Mutating a nanobody against the SP-beta YorD domain-containing protein, trial by trial

The target is the Bacteriophage SP-beta YorD domain-containing protein from Bacillus, and the binder is a nanobody.

Target sequence: MHVLFYDENYKYAGEDDIEINIEEGEKLPPNSTTTPIPSGLYVPKYDPEKDEWIESATKEYIESVTPPDPEPNPTELLKKQNALLSLQIAKLQADVSALKGGGAS

Starting nanobody, with both chains numbered sequentially: QVQLVESGGGSVQAGGSLRLSCAASGNTDILRYVGWFRQGPGKEREGVASISTRFGYTYYTDSVKGRFTISQDNAKNTIYLQMNSLKPEDTAMYFCAGAPYYPGHRNGPGEYLYWGRGTQVTVSS

Predicted structure:
Amino acid sequence: MHVLFYDENYKYAGEDDIEINIEEGEKLPPNSTTTPIPSGLYVPKYDPEKDEWIESATKEYIESVTPPDPEPNPTELLKKQNALLSLQIAKLQADVSALKGGGAS
Amino acid sequence: QVQLVESGGGSVQAGGSLRLSCAASGNTDILRYVGWFRQGPGKEREGVASISTRFGYTYYTDSVKGRFTISQDNAKNTIYLQMNSLKPEDTAMYFCAGAPYYPGHRNGPGEYLYWGRGTQVTVSS
């Protein structure tokens, strides 16, 4: 059984795999849950009334620790490169059209 | 900003061992998870092992369980991958990666933001 721990402020404090049998009346350790943390939380905080993990980091903190160019998978990199190249082609086509038809004016 | 630098790669015969090191520098306190990933010739990058830097919980892909061990030395800001019983199929470029948040797929390369340049591991039969 996978268990996640939280501290006195309900902040994520670790996880472990333990051998317990809830159906036979065994209880989870104190200050713990089996509810998984969703992807992308910087400072996970457990809400025991809703049984969920929420973000407790400020937007300012998240921006300060996020790198400007994360390493994407190869497919995402190629998609970004195709989009950029398409914009460059469109700009060059517009420039060429202006030179042929409009620049003489 | 966080920099990750891998070392310890090389050539080894099948059955041998290598230990990879990932030295982290810069604002390393922001890291929550560090993982080792590998990419063989013509293959996609795949997760190998990861560790929670604050709490020490470890994850392994099935093909390396029992052979590889991920560990950390907090005093040196270094994450190690001990690779034992190496096989020719372990031949790949090995990368260290870090995340400043809790990754949903601990061995998923798309969950990691900081990447090293990689170190080559070659296992001959």
């Amino acid at each position: 059984m996978h268990v996640l721990f939280y501290d006195e402020n309900y902040k994520y404090a670790g996880e472990d795999d333990i051998e317990i049998n809830i159906e036979e009346g065994e209880k989870l350790p104190p200050n713990s849950t089996t509810t998984p943390i969703p992807s992308g939380l910087y400072v996970p905080k457990y809400d025991p009334e809703k049984d969920e993990w929420i973000e407790s980091a400020t937007k300012e903190y998240i921006e300060s620790v996020t790198p400007p160019d994360p390493e994407p998978n190869p497919t995402e990199l190629l998609k970004k490169q195709n989009a950029l190249l398409s914009l460059q082609i469109a700009k060059l086509q517009a420039d060429v059209s202006a030179l042929k038809g409009g620049g003489a004016s | 900003q966080v920099q990750l630098v891998e070392s310890g790669g090389g050539s080894v015969q099948a059955g041998g061992s290598l230990r990879l090191s990932c030295a982290a520098s810069g604002n390393t306190d922001i890291l929550r998870y560090v993982g080792w990933f590998r990419q063989g010739p013509g293959k996609e990058r795949e997760g190998v092992a990861s560790i929670s830097t604050r709490f020490g919980y470890t994850y392994y892909t099935d093909s390396v369980k029992g052979r590889f061990t991920i560990s950390q030395d907090n005093a040196k800001n270094t994450i190690y991958l001990q690779m034992n019983s190496l096989k020719p199929e372990d031949t790949a470029m090995y990368f260290c990666a870090g995340a400043p948040y809790y990754p949903g797929h601990r061995n998923g390369p798309g969950e990691y933001l900081y990447w090293g340049r990689g170190t080559q591991v070659t296992v001959s039969s």

Every structure and every effect described here is computed, not measured: the effects rest on how a structure prediction model rates the interface.

Trial 1 changes one residue in CDR3, the third of the nanobody's three binding loops: proline 103 to isoleucine. The starting design has no reliably placed complex, so the proline's contacts can't be stated. The complex between the target and the isoleucine variant is predicted to bind far more tightly than the starting design. Ile103 itself only grazes the target's Ser39, so its contacts don't explain the size of the gain. The mutation is carried forward, and this variant becomes the working design.

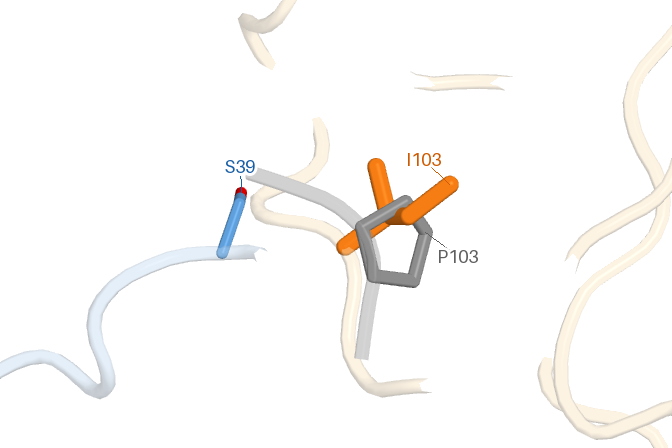
Proline 103 to isoleucine beside the target's Ser39, with the old side chain in gray, the new one in orange and the target in blue. Each close-up shows one of several predicted models, with close polar atoms joined by dashes; the description keeps to bonds found in a majority of the models.

Trial 2 makes two mutations: phenylalanine 55 to asparagine in CDR2, the second binding loop, and tyrosine 114 to serine in CDR3. Phe55 lies against the target's Tyr12, Ala13 and Gly14. Tyr114 rests on the target's Pro67, and its side chain hydrogen-bonds to the backbone of Val65. With both changed, binding to the target drops, per model. Asn55 gains a hydrogen bond to Tyr12 but keeps only Gly14 as a packing partner, while Ser114 has no lasting contact. Two aromatic surfaces are lost together, which probably hurts, though the trial can't divide the blame. The working design stays as it was.

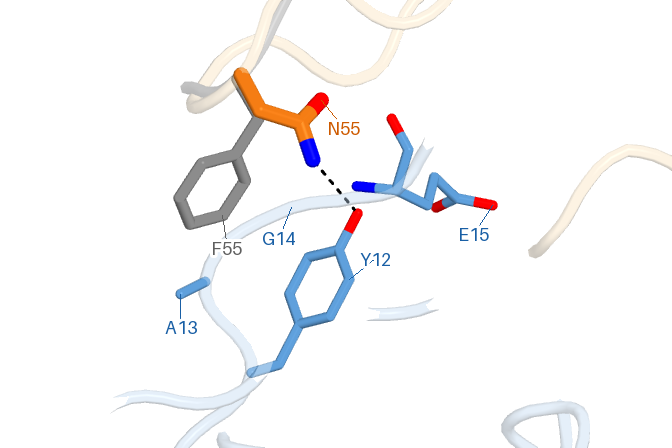
Phenylalanine 55 to asparagine near the target's Tyr12, Ala13, Gly14 and Glu15.

Trial 3 tests glycine 104 to tyrosine in CDR3. Glycine has no side chain, and Gly104 meets the target through a backbone hydrogen bond to Ser39. Binding of the target by this binder after the mutation is predicted to remain comparable. Tyr104 keeps that backbone bond and adds packing against the target's Pro36. The contacts don't show why this extra surface brings no predicted gain. The mutation is not carried forward.

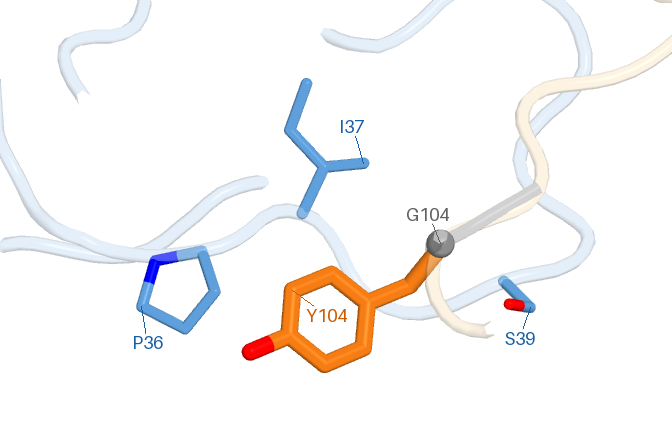
Glycine 104 to tyrosine near the target's Pro36, Ile37 and Ser39.

Trial 4 replaces tyrosine 101 with phenylalanine, also in CDR3. Tyr101 packs against the target's Gly40 and Tyr42. Here is what the mutation does to this binder: it leaves the predicted affinity about unchanged. Phe101 covers the same two residues. The only thing removed is a hydroxyl, so that group probably contributes little here; the aromatic ring is what makes the contact. The working design still keeps Tyr101.

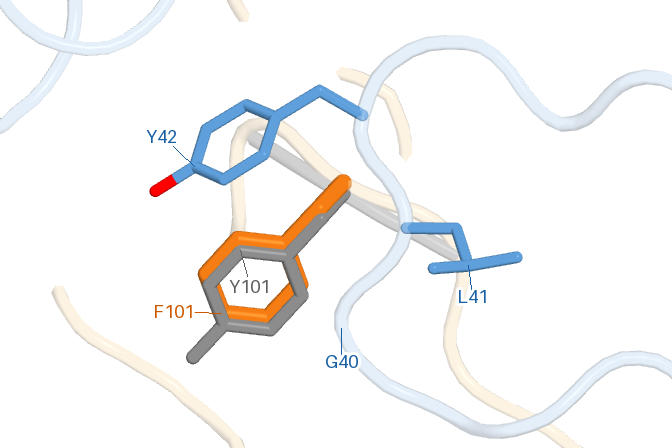
Tyrosine 101 to phenylalanine against the target's Gly40, Leu41 and Tyr42.

Trial 5 combines three mutations: arginine 32 to leucine in CDR1, the first binding loop, phenylalanine 55 to isoleucine, and tyrosine 102 to isoleucine. Arg32 hydrogen-bonds to the target's Tyr61, and Phe55 covers Tyr12, Ala13 and Gly14. Tyr102 packs against Tyr12, Glu15 and Ile37, hydrogen-bonds to Glu15, and pairs backbone to backbone with Gly40 and Leu41. The complex between the target and the triple variant is predicted to bind far less tightly than the working design. The model no longer places the binder reliably, so there are no new contacts to read. Polar and aromatic groups all give way to aliphatic ones, but which loss matters most can't be told. None is kept.

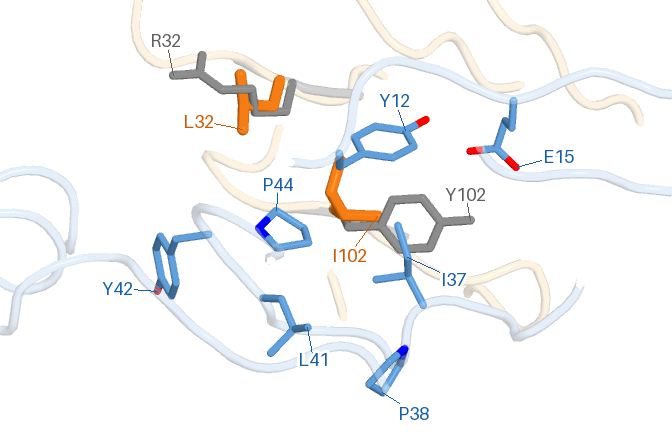
Tyrosine 102 to isoleucine and arginine 32 to leucine, with the target's Tyr12, Glu15, Ile37, Pro38, Leu41, Tyr42 and Pro44.

Trial 6 tries arginine 106 to lysine in CDR3. Arg106 has no lasting contact with the target. After the change, binding holds about steady, per model. Lys106 doesn't settle on the target either, and it keeps the positive charge, so a neutral result is unsurprising. The working design retains Arg106.

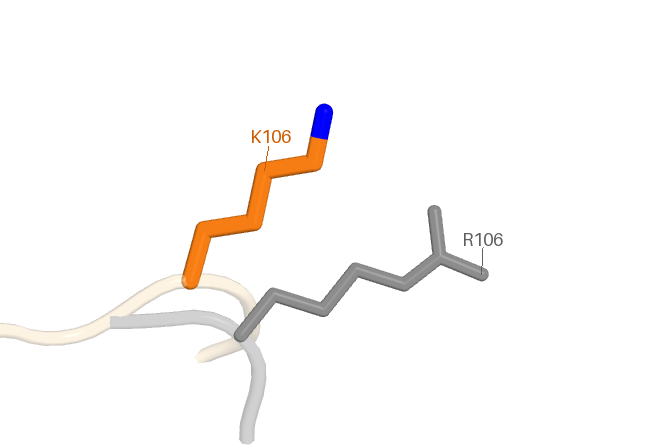
Arginine 106 to lysine, with no target residue close enough to be drawn.

Trial 7 changes tyrosine 102 to tryptophan and nothing else. Tyr102 is the residue that packs against the target's Tyr12, Glu15 and Ile37, bonds to Glu15, and pairs through its backbone with Gly40 and Leu41. Binding of the target by this binder is predicted to deteriorate severely. The complex is no longer placed with confidence. Tryptophan is aromatic too, but it is larger and lacks tyrosine's hydroxyl, so an aromatic ring alone seems not to be enough. The mutation is dropped.

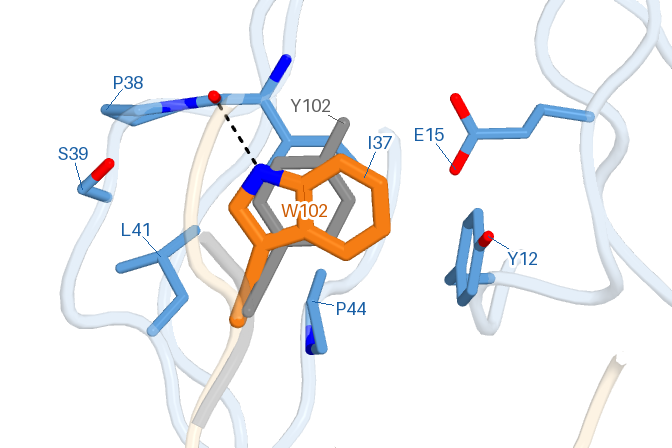
Tyrosine 102 to tryptophan near the target's Tyr12, Glu15, Ile37, Pro38, Ser39, Leu41 and Pro44.

Trial 8 brings together three CDR3 mutations: tyrosine 101 to phenylalanine, histidine 105 to asparagine, and arginine 106 to lysine. Tyr101 lies on the target's Gly40 and Tyr42, His105 just brushes Glu15, and Arg106 touches nothing for long. Here is what the trio does to this binder: it raises the predicted affinity. Phe101 holds the same packing, Asn105 now brushes Ser39, Lys106 forms a salt bridge with Glu15, and the binder's Tyr102 also reaches Leu4. The new pairing of opposite charges may help, but the gain belongs to the set. All three mutations join Ile103 in the working design.

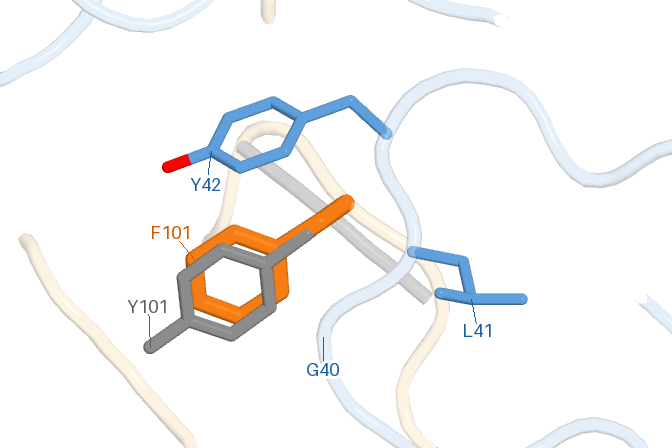
Tyrosine 101 to phenylalanine against the target's Gly40, Leu41 and Tyr42.

Trial 9 replaces tyrosine 57 with phenylalanine in CDR2. Tyr57 packs against the target's His2, Glu15, Asp16 and Asp17, and hydrogen-bonds to Asp17. The complex between the target and the phenylalanine variant is predicted to bind less tightly than the working design. Phe57 has no lasting contact. The binder's Tyr33 also loses its hydrogen bonds to Tyr12 and Glu15, and Tyr102 loses Leu4. Without its hydroxyl, the ring probably suits this polar, acidic patch poorly. Tyr57 stays.

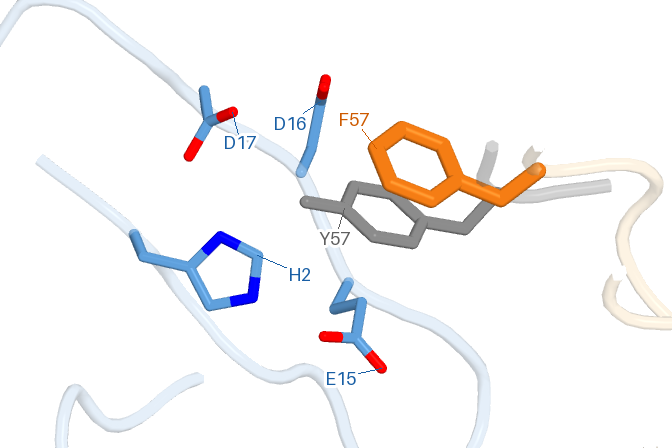
Tyrosine 57 to phenylalanine near the target's His2, Glu15, Asp16 and Asp17.

Trial 10 makes three mutations: arginine 32 to isoleucine, phenylalanine 101 to tryptophan, and leucine 113 to aspartate in CDR3. In the working design Arg32 only skims the target's Tyr61, Phe101 packs on Gly40 and Tyr42, and Leu113 packs on Pro67. With all three in place, binding to the target drops, per model. Ile32 skims Tyr42 instead, Trp101 keeps its predecessor's partners, and Asp113 hardly meets Pro67. Tyr102 also loses Leu4. A charged side chain is a likely mismatch for nonpolar Pro67, but the effects aren't separated. None is kept.

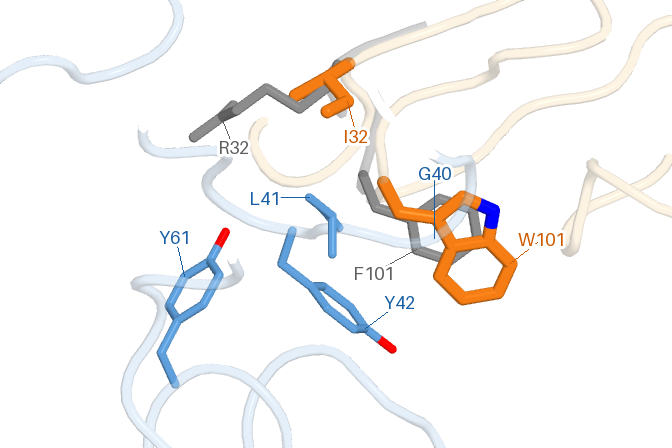
Phenylalanine 101 to tryptophan and arginine 32 to isoleucine near the target's Gly40, Leu41, Tyr42 and Tyr61.

Trial 11 alters three CDR3 positions: proline 100 to asparagine, tyrosine 102 to serine, and tyrosine 114 to methionine. Pro100 packs against the target's Tyr42 and Val65. Tyr102 has its contacts with Leu4, Tyr12, Glu15, Ile37, Gly40 and Leu41, and Tyr114 has its own with Val65 and Pro67. Binding of the target by this binder is predicted to deteriorate greatly. The binder shifts on the target. Asn100 hydrogen-bonds to the backbone of Leu41 and Tyr42, and Met114 packs on Tyr42 and Val65, but Ser102 makes no lasting contact and Tyr33 loses both hydrogen bonds. Serine is probably too small to replace tyrosine's reach. The working design is unchanged.

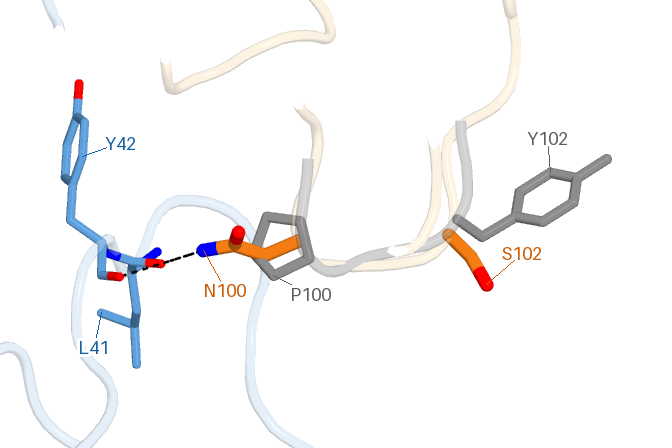
Tyrosine 102 to serine and proline 100 to asparagine near the target's Leu41 and Tyr42, with the old binder laid onto the new pose.

Trial 12 pairs two CDR2 mutations: serine 52 to asparagine and phenylalanine 55 to tyrosine. Ser52 has no lasting contact, while Phe55 packs on the target's Tyr12, Ala13 and Gly14. Here is what the pair does to this binder: it lowers the predicted affinity. Yet Asn52 gains a hydrogen bond to Tyr12, and Tyr55 keeps the old packing and adds a bond to Tyr12's backbone. Elsewhere, Tyr33 loses its bond to Tyr12 and Tyr102 loses Leu4. Those losses may outweigh the local gains. Neither mutation is kept.

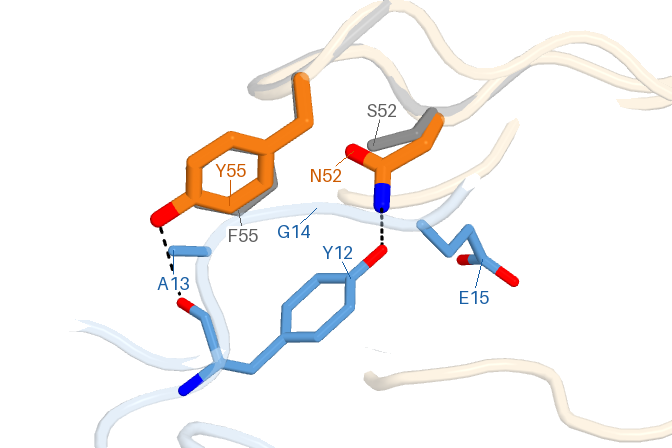
Phenylalanine 55 to tyrosine and serine 52 to asparagine near the target's Tyr12, Ala13, Gly14 and Glu15, with the old binder laid onto the new pose.

Trial 13 returns to CDR2 with tyrosine 57 to tryptophan. Tyr57 packs on the target's His2, Glu15, Asp16 and Asp17 and hydrogen-bonds to Asp17. The complex between the target and the tryptophan variant is predicted to bind less tightly than the working design. Trp57 packs on all four residues but loses the bond to Asp17. Tyr33's two hydrogen bonds and Tyr102's contact with Leu4 go as well. Packing alone apparently doesn't make up for the missing hydroxyl. Tyr57 remains.

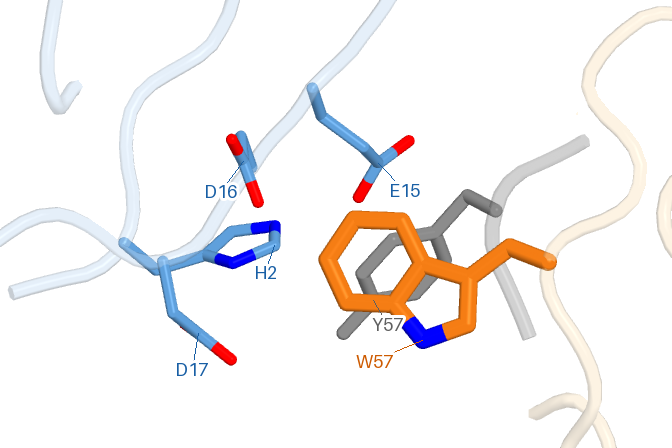
Tyrosine 57 to tryptophan near the target's His2, Glu15, Asp16 and Asp17.

Trial 14 changes phenylalanine 55 to serine, proline 100 to leucine, and leucine 113 to isoleucine. Phe55 covers the target's Tyr12, Ala13 and Gly14, Pro100 packs on Tyr42 and Val65, and Leu113 on Pro67. With the three combined, binding to the target drops, per model. Leu100 and Ile113 keep their predecessors' partners, whereas Ser55 swaps its packing for a hydrogen bond to Tyr12. Bonds from Tyr33 to Tyr12 and from Glu111 to Ser39 disappear, as does Tyr102's contact with Leu4. The lost aromatic surface at 55 is a plausible cause, not an isolated one. The working design stands.

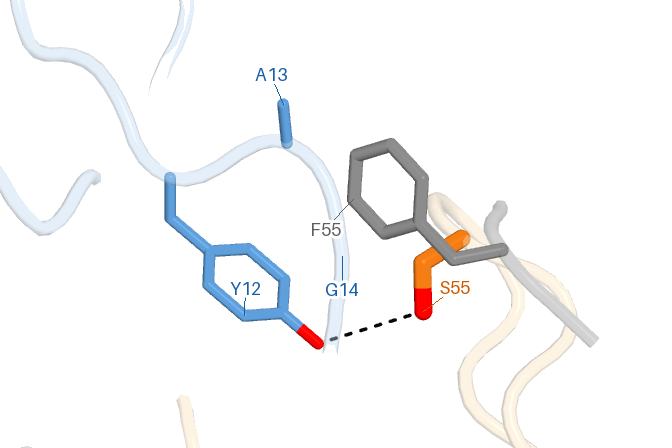
Phenylalanine 55 to serine near the target's Tyr12, Ala13 and Gly14.

Trial 15 is a single mutation, tyrosine 102 to valine. Tyr102 touches the target's Leu4, Tyr12, Glu15 and Ile37, hydrogen-bonds to Glu15, and pairs through its backbone with Gly40 and Leu41. Binding of the target by this binder is predicted to deteriorate sharply. No reliable placement of the complex remains. Valine is small and nonpolar, so it can supply neither the ring nor the hydroxyl. The mutation is rejected.

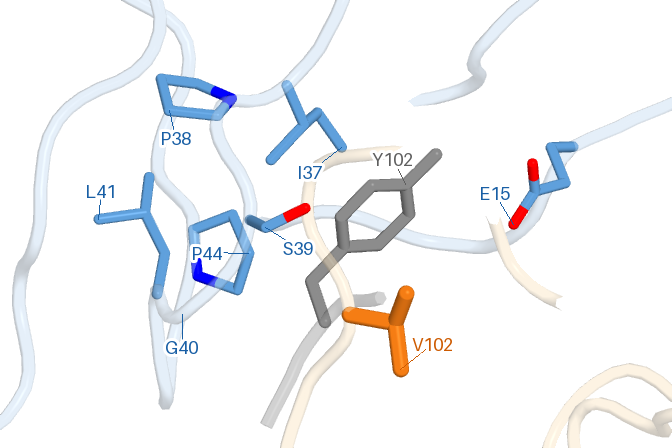
Tyrosine 102 to valine near the target's Glu15, Ile37, Pro38, Ser39, Gly40, Leu41 and Pro44, with the variant laid onto the earlier design's pose.

Trial 16 joins tyrosine 102 to leucine with tyrosine 114 to tryptophan. Tyr102 has the contacts just described, and Tyr114 packs on the target's Pro67 and hydrogen-bonds to Val65's backbone. Here is what the pair does to this binder: it lowers the predicted affinity by a large margin. Again the model can't settle on a complex, so no new contacts can be described. Leucine lacks tyrosine's ring and hydroxyl, a likely part of the problem, but the share due to Trp114 is unknown. Both tyrosines stay.

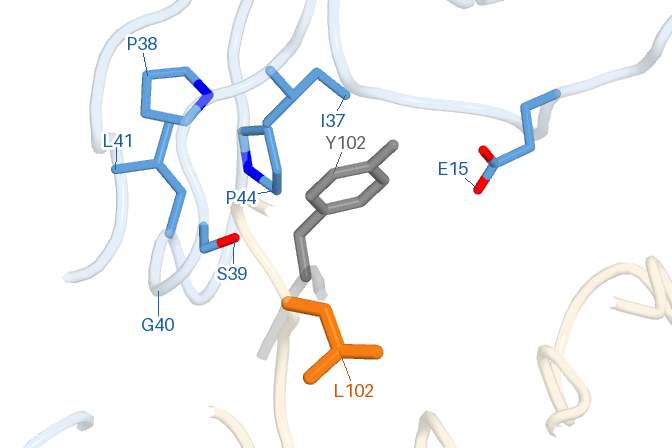
Tyrosine 102 to leucine near the target's Glu15, Ile37, Pro38, Ser39, Gly40, Leu41 and Pro44, with the variant laid onto the earlier design's pose.

Trial 17 changes two CDR2 residues: phenylalanine 55 to threonine and tyrosine 57 to glutamate. Phe55 packs on the target's Tyr12, Ala13 and Gly14; Tyr57 packs on His2, Glu15, Asp16 and Asp17 and bonds to Asp17. The complex between the target and the double variant is predicted to bind far less tightly than the working design. Neither new residue keeps a lasting contact, and Tyr33's hydrogen bonds and Tyr102's contact with Leu4 vanish too. Glutamate's negative charge is probably repelled by the acidic patch, though Thr55 may share the blame. Neither is kept.

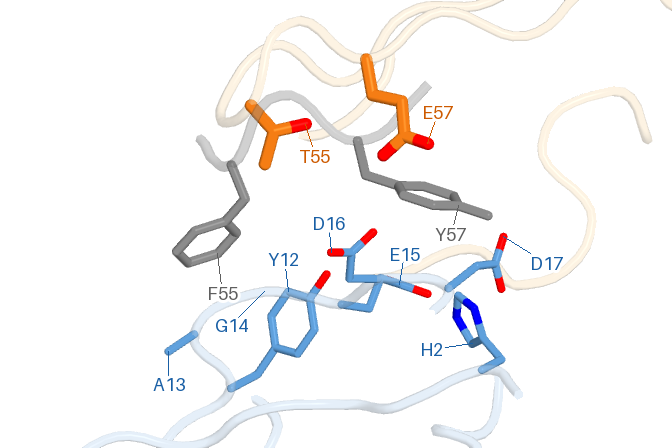
Tyrosine 57 to glutamate and phenylalanine 55 to threonine near the target's His2, Tyr12, Ala13, Gly14, Glu15, Asp16 and Asp17.

Trial 18 makes two CDR3 mutations: glycine 104 to tyrosine and glycine 108 to aspartate. Gly104 offers the target's Ser39 a backbone hydrogen bond, and Gly108 has no lasting contact. With both in place, binding to the target rises, per model. Tyr104 keeps the backbone bond and packs on Pro36; Asp108 still touches nothing for long. Tyr57 shifts, trading its bond to Asp17 for one to Glu15's backbone and packing on Gly14, while Tyr33 loses both its bonds. The added contact at Pro36 may help, but the contacts don't reveal what Asp108 contributes. Both mutations are carried forward.

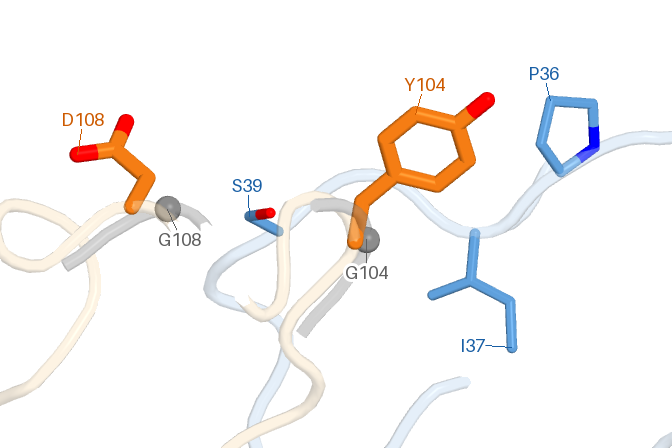
Glycine 104 to tyrosine and glycine 108 to aspartate near the target's Pro36, Ile37 and Ser39.

The trial 18 variant is the best design overall, with a confidently modelled interface and a predicted affinity far above the start. It carries Phe101, Ile103, Tyr104, Asn105, Lys106 and Asp108.

Final nanobody: QVQLVESGGGSVQAGGSLRLSCAASGNTDILRYVGWFRQGPGKEREGVASISTRFGYTYYTDSVKGRFTISQDNAKNTIYLQMNSLKPEDTAMYFCAGAPFYIYNKNDPGEYLYWGRGTQVTVSS

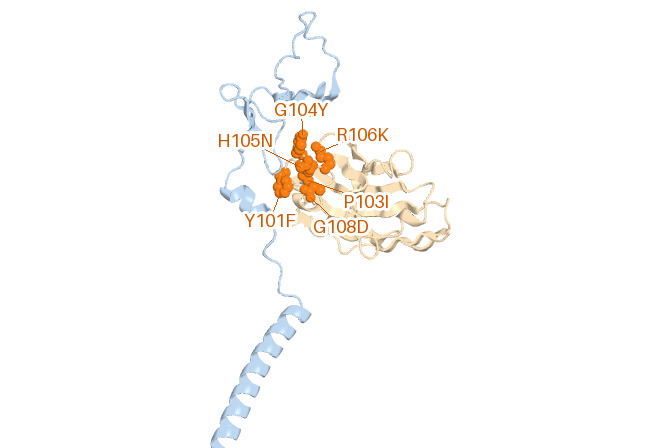
The whole final complex, with the target in pale blue, the binder in pale orange and the side chains that differ from the start as orange spheres.

What does this target want from a binder? The predictions most clearly favor tyrosine at 102, where it meets the target's Tyr12, Glu15 and Ile37. Tryptophan and valine each fail there alone, and isoleucine, serine and leucine fail in combinations, so both ring and hydroxyl seem to matter. At 57 they again favor tyrosine, beside Gly14 and Glu15: phenylalanine and tryptophan each lower the prediction alone, and glutamate does badly alongside another change. Avoid losing the hydroxyl here, and be wary of adding negative charge.

At 55, phenylalanine suits Tyr12, Ala13 and Gly14. Every replacement tried coincides with a loss, but never alone, so that preference is less certain. At 101, an aromatic side chain covers Gly40 and Tyr42, and the hydroxyl looks dispensable. Near Pro67, keep leucine 113 and tyrosine 114; a charge at 113 looks risky, though no trial isolates either position. Proline 100, against Tyr42, carries the same caveat.

At 104, tyrosine adds contact with Pro36 at no predicted cost, and it belongs to the best design only together with Asp108. Isoleucine 103 brings a large predicted gain that its slight contact doesn't explain. Lysine 106 is neutral alone and helpful only as part of a set. A good binder here, as modelled, combines well-placed tyrosines, nonpolar surface over the prolines, and little negative charge near the acidic patch.